# A helical minibinder against dihydrofolate reductase

The starting design is a 92-residue minibinder that rests its first and third helices against bacterial dihydrofolate reductase. Every structure and binding outcome here comes from prediction, not measurement.

Target sequence: MSEIILIAAIAQTNGVIGDRGKLPWSIPEDLKRFRQLTLNHTVIMGRKTWEFDLQKRPLNQRTNVIVSSQSLTSNLPNVEFVRSLSEAFDRSDEKLFVMGGASIYRQALEFVDRMELTIVEGDYNGDVYFLEWRDRLDEFQLVRSEQRNGYRFETYCR

Starting binder: EEEKEEEYEEEDELQEAIEEFKERMEDEGGPINEKSLFEAKRELKELKEEHRELKEKSEDDSDMEEALWFSMLEKLLERIEELIDEMEEELE

Computed backbone of the complex, before any changes:
Amino acid sequence: MSEIILIAAIAQTNGVIGDRGKLPWSIPEDLKRFRQLTLNHTVIMGRKTWEFDLQKRPLNQRTNVIVSSQSLTSNLPNVEFVRSLSEAFDRSDEKLFVMGGASIYRQALEFVDRMELTIVEGDYNGDVYFLEWRDRLDEFQLVRSEQRNGYRFETYCR
Amino acid sequence: EEEKEEEYEEEDELQEAIEEFKERMEDEGGPINEKSLFEAKRELKELKEEHRELKEKSEDDSDMEEALWFSMLEKLLERIEELIDEMEEELE
């Protein structure tokens, strides 16, 4: 049975997760952490994240699963297209990392076993938001918190 | 594999140095004078050179995460440069 893990960096004050296809912040440690956590596992993302954030370049050493209602295919060995998040979760992998965007995060929340969050402190402007994780916090326990200067890592489990 | 392990160690050291420098430049309590301005400019130049050298050593330009990581460090260096510019304007 796969562990479903939501992984996201989110602005604390307003829930911003993106601005015009880019992160509003530059946190090199978070990028290294994302890679370390996801390496050799499956990452699940929406079509917009794949096309605009990753520009159709797969994350190396991960199985890249893209959710799209369109009938899409790929010649790349580490890229798979599925029609729904339910189909993405119908896998036998040990860990399934949901990496966004906002629509995929919202759909995944009901099924998530663990949240690996980077809470970015300060004020950021953006055009993509994800606030709904906070509505589910009473279903989870905070099991790890690591404070940095201007951000912190929080792990929630249920 | 041994060469890549050394590069990752150098990358971690560069990242830490840039992050610590940025924190020091954002600290409002330090002295602002010609000596501290000169030292800040010198440190920035040295870190920019290390960044360039390590970026050139990277074997896999198609590795999007590595490229993005170097780009994030560059943005931190640009922010430090902005802070140095503000420091210099205060001395005028």

Binder helix 3 lays L68, W69, M72, L73 and L76 over a nonpolar patch around target P28 and L31. Binder M64 lies against target L54 and R57, while binder E65 forms salt bridges with target R35 and R62. From helix 1, E11, Q15 and E23 reach target K32, P28 and N149, respectively.

Each step makes several substitutions in the parent, the best binder so far. They carry forward only when the variant becomes the new parent.

## 1. Y8->Q + G30->Y + A67->E

Y8 grazes target R35, while G30 and A67 make no lasting contact. Predicted affinity rises, and this variant becomes the parent.

E67 forms a salt bridge with target R57, whereas Q8 and Y30 have no steady partner. The new charge pair is the likeliest explanation, though it is not tested alone.

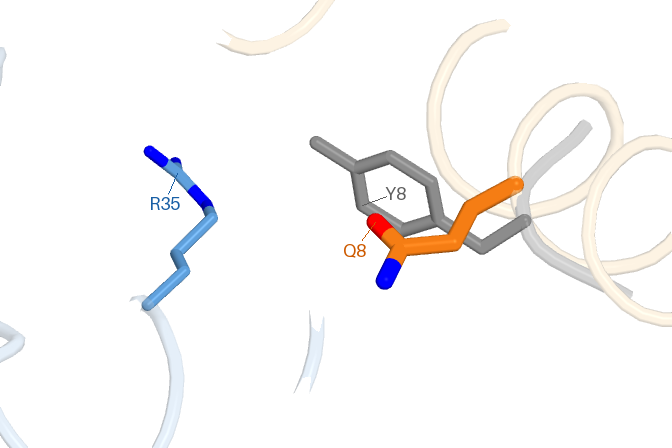
Y8->Q near target R35, with the old side chain gray, the new one orange and target residues blue. Each close-up shows one of several predicted models, with close polar atoms joined by dashes; the description keeps to bonds found in a majority of the models.

## 2. E19->S + E67->W + W69->F + M72->F

E19 brushes target P28 and E29, E67 pairs with target R57, and W69 and M72 cover the patch around target P28. The variant is far less likely to bind, by the model.

No reliable pose emerges. Tryptophan cannot keep the salt bridge, and two rigid phenyl rings may fit the patch poorly.

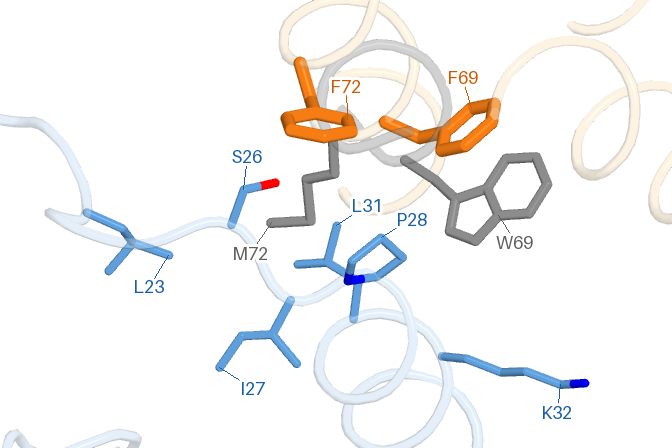
M72->F and W69->F beside target S26, P28, L31 and K32.

## 3. E23->A + E26->Q + M72->E

E23 and, marginally, E26 touch target N149; M72 rests on target S26, P28 and L31. These substitutions are expected to reduce affinity.

A23 keeps its contact and Q26 has none. E72 retains methionine's neighbours and adds a hydrogen bond to target S26, but that may not repay the cost of stripping water from a charge beside nonpolar residues.

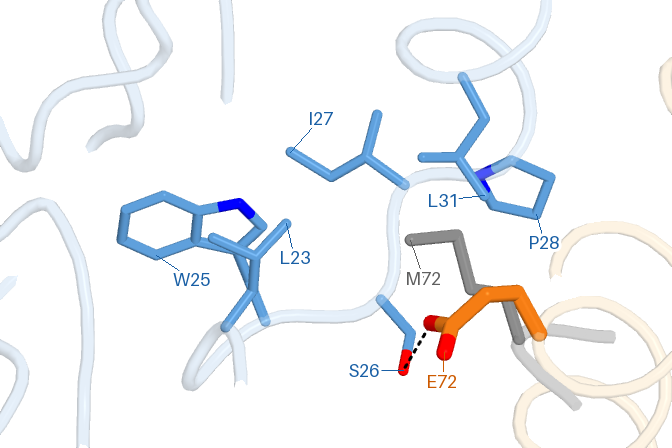
M72->E with target S26, P28 and L31.

## 4. S62->A + E65->Q + W69->Y + L73->A

S62 skims target R57, E65 bridges target R35 and R62, and W69 and L73 share target P28. This is expected to be a much weaker binder.

The pose shifts. Q65 lies against target F34 and L59 without either salt bridge, Y69 meets target P28 and L31, and binder A73 and L76 disengage. Lost charge pairing and thinner packing probably outweigh the new contacts elsewhere.

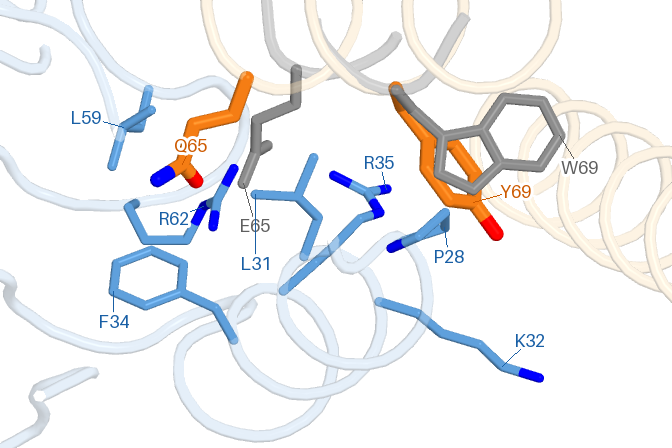
E65->Q and W69->Y among target P28, L31, R35 and R62.

## 5. E11->D + E65->L + E67->S

All three glutamates form salt bridges: E11 to target K32, E65 to target R35 and R62, and E67 to target R57. Predicted affinity falls.

D11 preserves its bridge, but L65 settles against target F34 and L59, and S67 hardly reaches target R57. Nonpolar contact seems a poor exchange for pairing with these arginines.

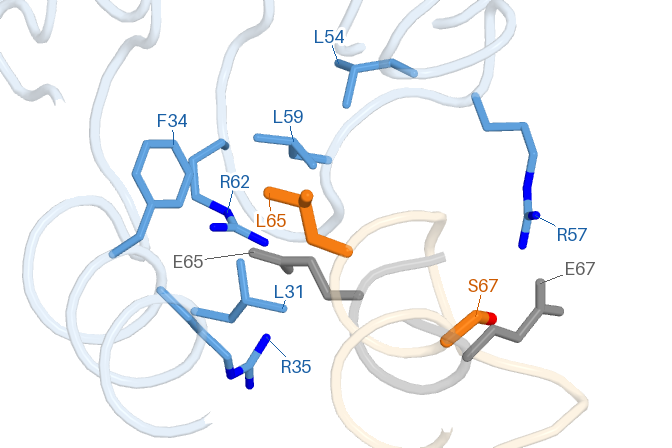
E65->L and E67->S near target F34, R35, R57 and R62.

## 6. E11->L + E23->L + E65->R + L76->A

E11 and E65 pair with positive target residues, E23 touches target N149, and L76 meets target P28. The combination is predicted to be very harmful.

The model cannot place the binder with confidence. One plausible cause is repulsion between the new arginine and target R35 and R62.

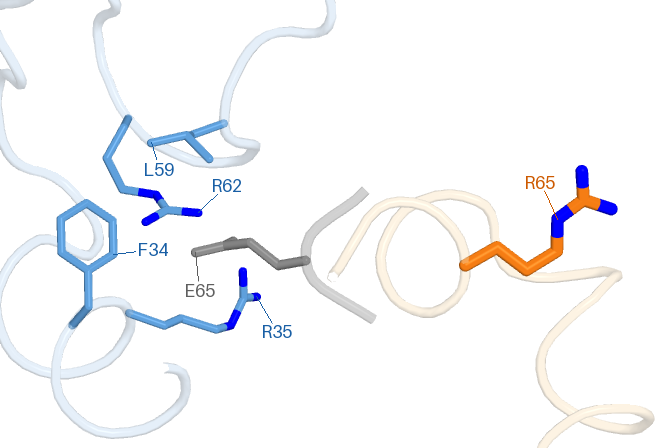
E65->R overlaid on the parent's pose, near target R35 and R62.

## 7. D12->T + E67->Q + K75->H + L76->Q

In the parent, D12 and E67 pair with target K32 and R57, while K75 and L76 lean on target S26 and P28. Predicted affinity falls sharply.

There is no dependable pose to inspect, but neutralizing two acids and making a packing leucine polar could each contribute.

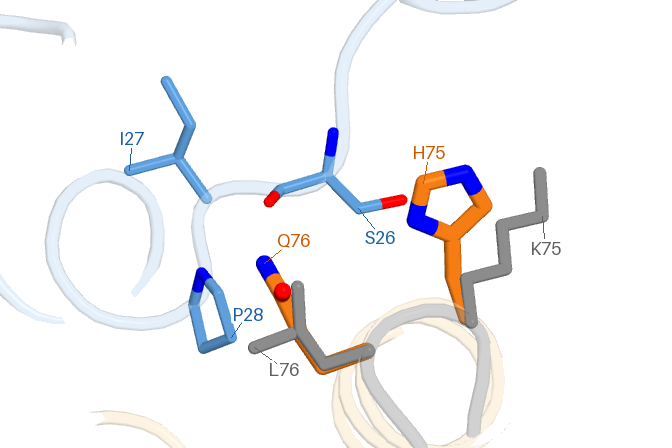
K75->H and L76->Q overlaid on the parent's pose, by target S26, I27 and P28.

## 8. E11->I + Q15->V + M64->I

E11 pairs with target K32, Q15 touches target P28, and M64 contacts target L54 and R57. A much weaker binder is expected.

V15 and I64 keep those partners, but I11 loses the salt bridge. Binder L68 and L73 also leave target L31 and P28, although W69 and M72 gain contacts. The missing charge and rearranged packing may both matter.

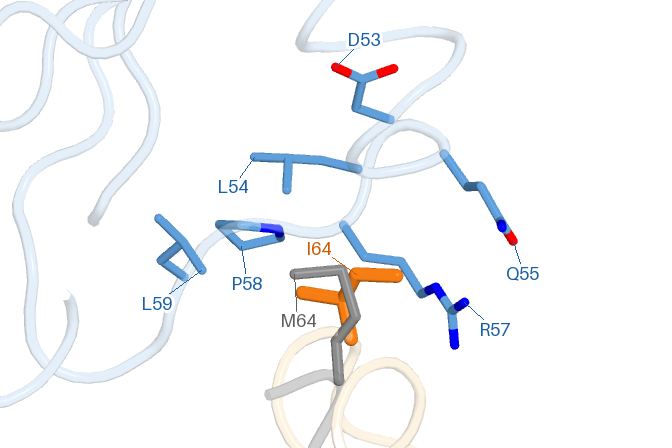
M64->I beside target L54 and R57.

## 9. E65->M + E67->T + L68->M + K75->F

E65 and E67 engage target R35, R62 and R57; L68 and K75 touch target L31 and S26. By the model, binding becomes far less likely.

The binder's placement is uncertain. Removing both acids that face the target's arginines is a reasonable suspect, echoing step 5.

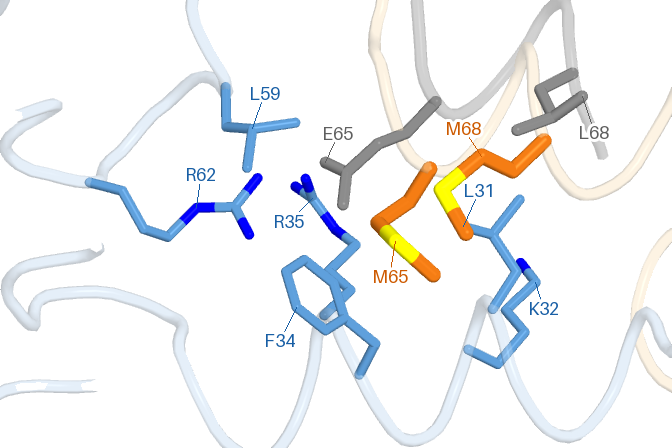
E65->M and L68->M overlaid on the parent's pose, near target L31, R35 and R62.

## 10. S62->N + M64->I + L68->I + W69->M

S62 grazes target R57, M64 meets target L54 and R57, L68 touches target L31, and W69 spans target P28 and K32. The set is expected to enhance affinity, giving a new parent.

N62 hydrogen-bonds to target R57, both isoleucines retain their positions' contacts, and M69 covers target P28 and L31. Binder E19 now presses on target P28 and hydrogen-bonds to the backbone of target E29.

Flexible methionine may suit the patch better than tryptophan, but no substitution can take sole credit. M64->I also appears in step 8, so a group's outcome need not describe each member.

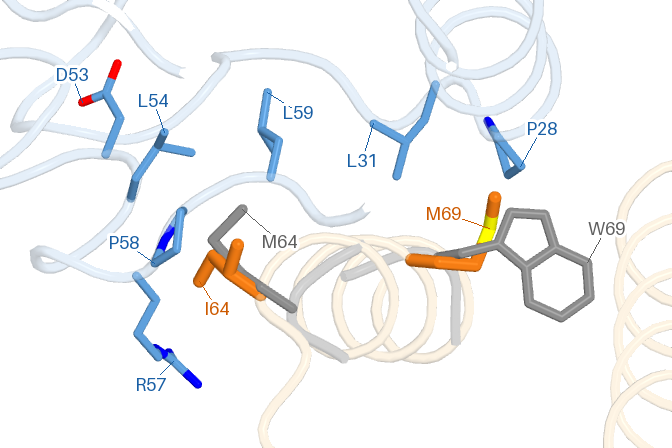
M64->I and W69->M with target P28, L31, L54 and R57.

## 11. Q15->E + D63->T + K75->H

Q15 rests on target P28, D63 hydrogen-bonds to target N60, and K75 skims target S26. Predicted affinity drops steeply.

No trustworthy pose is found, so contacts cannot explain the result. A new negative charge near target P28 and E29 is one possibility.

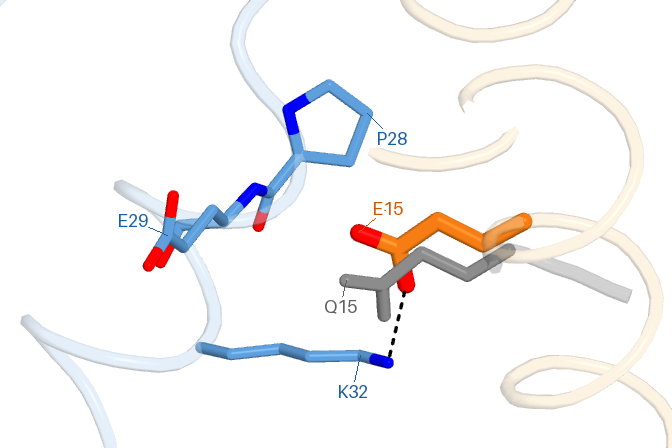
Q15->E near target P28, E29 and K32.

## 12. E19->K + D63->R + E65->Q + M69->P

E19 and D63 hydrogen-bond to target E29 and N60, E65 bridges target R35 and R62, and M69 covers the nonpolar patch. These changes are predicted to be severely harmful.

The model settles on no clear arrangement. Proline probably disrupts helix 3, and losing three acids should reduce attraction to a largely positive site.

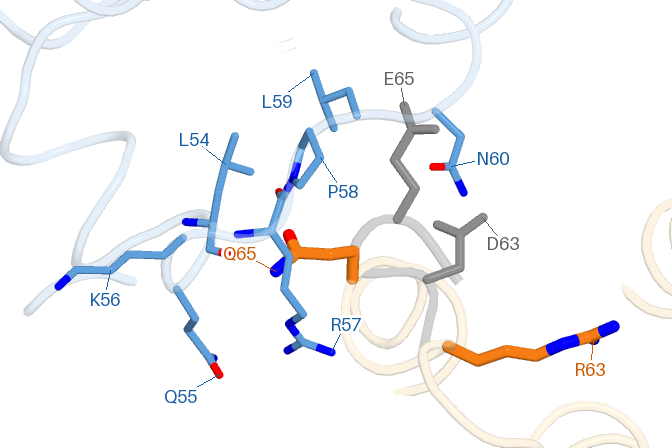
E65->Q and D63->R overlaid on the parent's pose, near target R57, L59 and N60.

## 13. E19->S + E65->M + M72->A + K75->M

E19 contacts target P28 and E29, E65 holds its salt bridges, M72 spans target S26, P28 and L31, and K75 brushes target S26. The variant is expected to bind much more weakly.

S19 disengages, M65 meets target F34 and L59 without salt bridges, and A72 reaches only target P28. The contact of M75 with target S26 apparently cannot compensate.

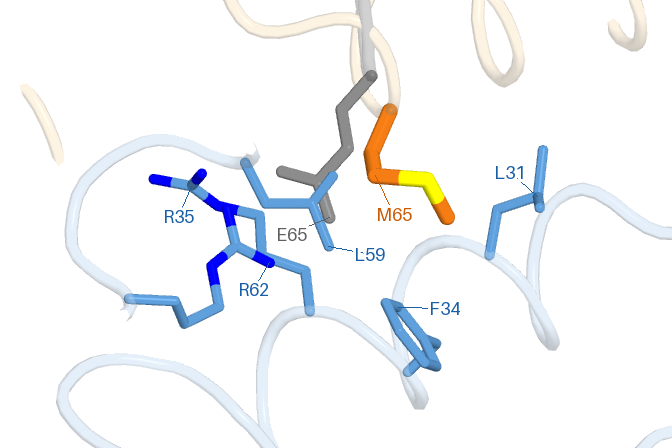
E65->M among target F34, R35, L59 and R62.

## 14. M72->H + L76->A + R79->E

M72 and L76 share target P28, while R79 has no steady partner. The model rates this variant less likely to bind.

H72 still touches target S26 and L31, but neither it nor A76 holds target P28, and E79 stays unengaged. Poorer coverage of the proline ring is the likely cost.

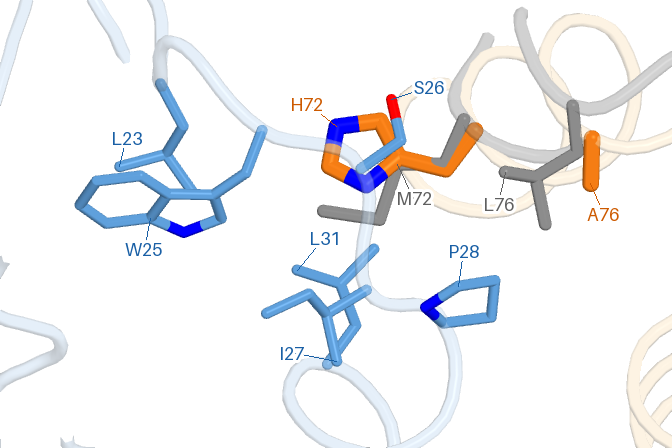
M72->H and L76->A beside target S26, P28 and L31.

## 15. E19->K + N62->Y + E65->Y + M72->K

E19 and N62 hydrogen-bond to target E29 and R57, E65 pairs with target R35 and R62, and M72 sits on the nonpolar patch. A large loss of affinity is predicted.

The pose is unresolved. Tyrosine cannot replace the salt bridges, and lysine at 72 would bring charge onto a nonpolar surface, perhaps repeating the problem of step 3.

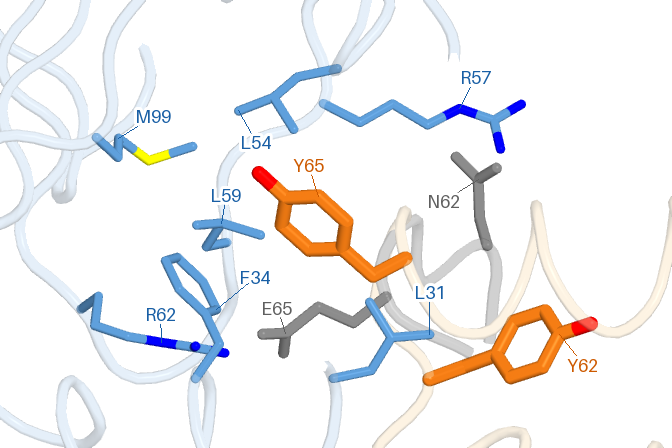
E65->Y and N62->Y near target F34, R57, L59 and R62.

## 16. E19->N + I68->R + M72->W + K75->H

E19 meets target P28 and E29, I68 and M72 share target L31, and K75 lightly touches target S26. Together the substitutions are expected to reduce affinity greatly.

R68 forms a salt bridge and a backbone hydrogen bond with target D53, but neither it nor W72 covers target L31. N19 and H75 have no lasting partners, and binder Q15, L73 and L76 leave target P28. The new charge pair seems unable to replace so much packing.

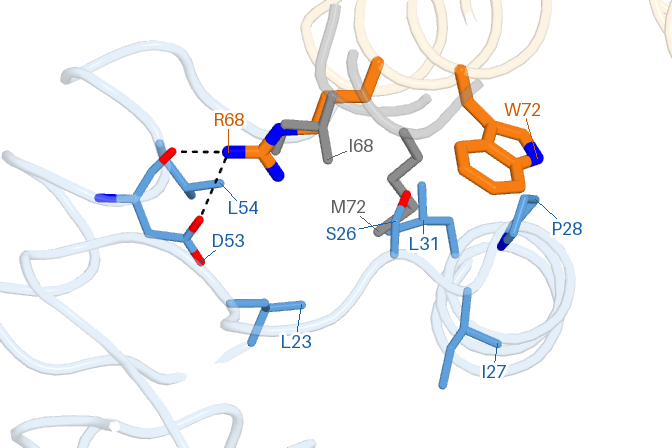
M72->W and I68->R with target P28, L31 and D53.

## What this target wants

The best design by prediction comes from step 10 and carries Y8->Q + G30->Y + S62->N + M64->I + A67->E + L68->I + W69->M.

Final binder: EEEKEEEQEEEDELQEAIEEFKERMEDEGYPINEKSLFEAKRELKELKEEHRELKEKSEDDNDIEEEIMFSMLEKLLERIEELIDEMEEELE

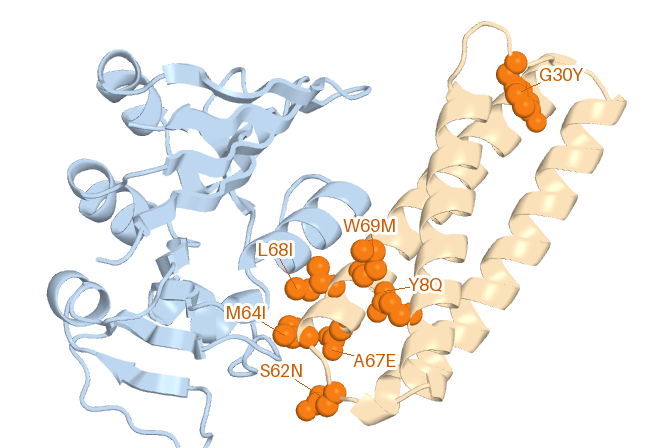
The final complex, with the target pale blue, the binder pale orange and side chains that differ from the start as orange spheres.

Because substitutions come in groups, preferences at single positions remain inferences. The predictions favor an aliphatic face on helix 3: I68, M69, M72, L73 and L76 over the patch at target P28 and L31, with I64 against target L54 and R57.

Around that face, they favor acids opposite positive residues: E65 for target R35 and R62, E67 for target R57, and an acid at 11 or 12 for target K32. Polar binder residues complete the rim, with Q15 on target P28 and hydrogen bonds from E19, N62 and D63 to target E29, R57 and N60.

The predictions disfavor variants that remove the acid at 65 or 67, put charge at 68 or 72, place an aromatic ring at 72, shrink 72, 73 or 76 to alanine, or introduce proline into helix 3.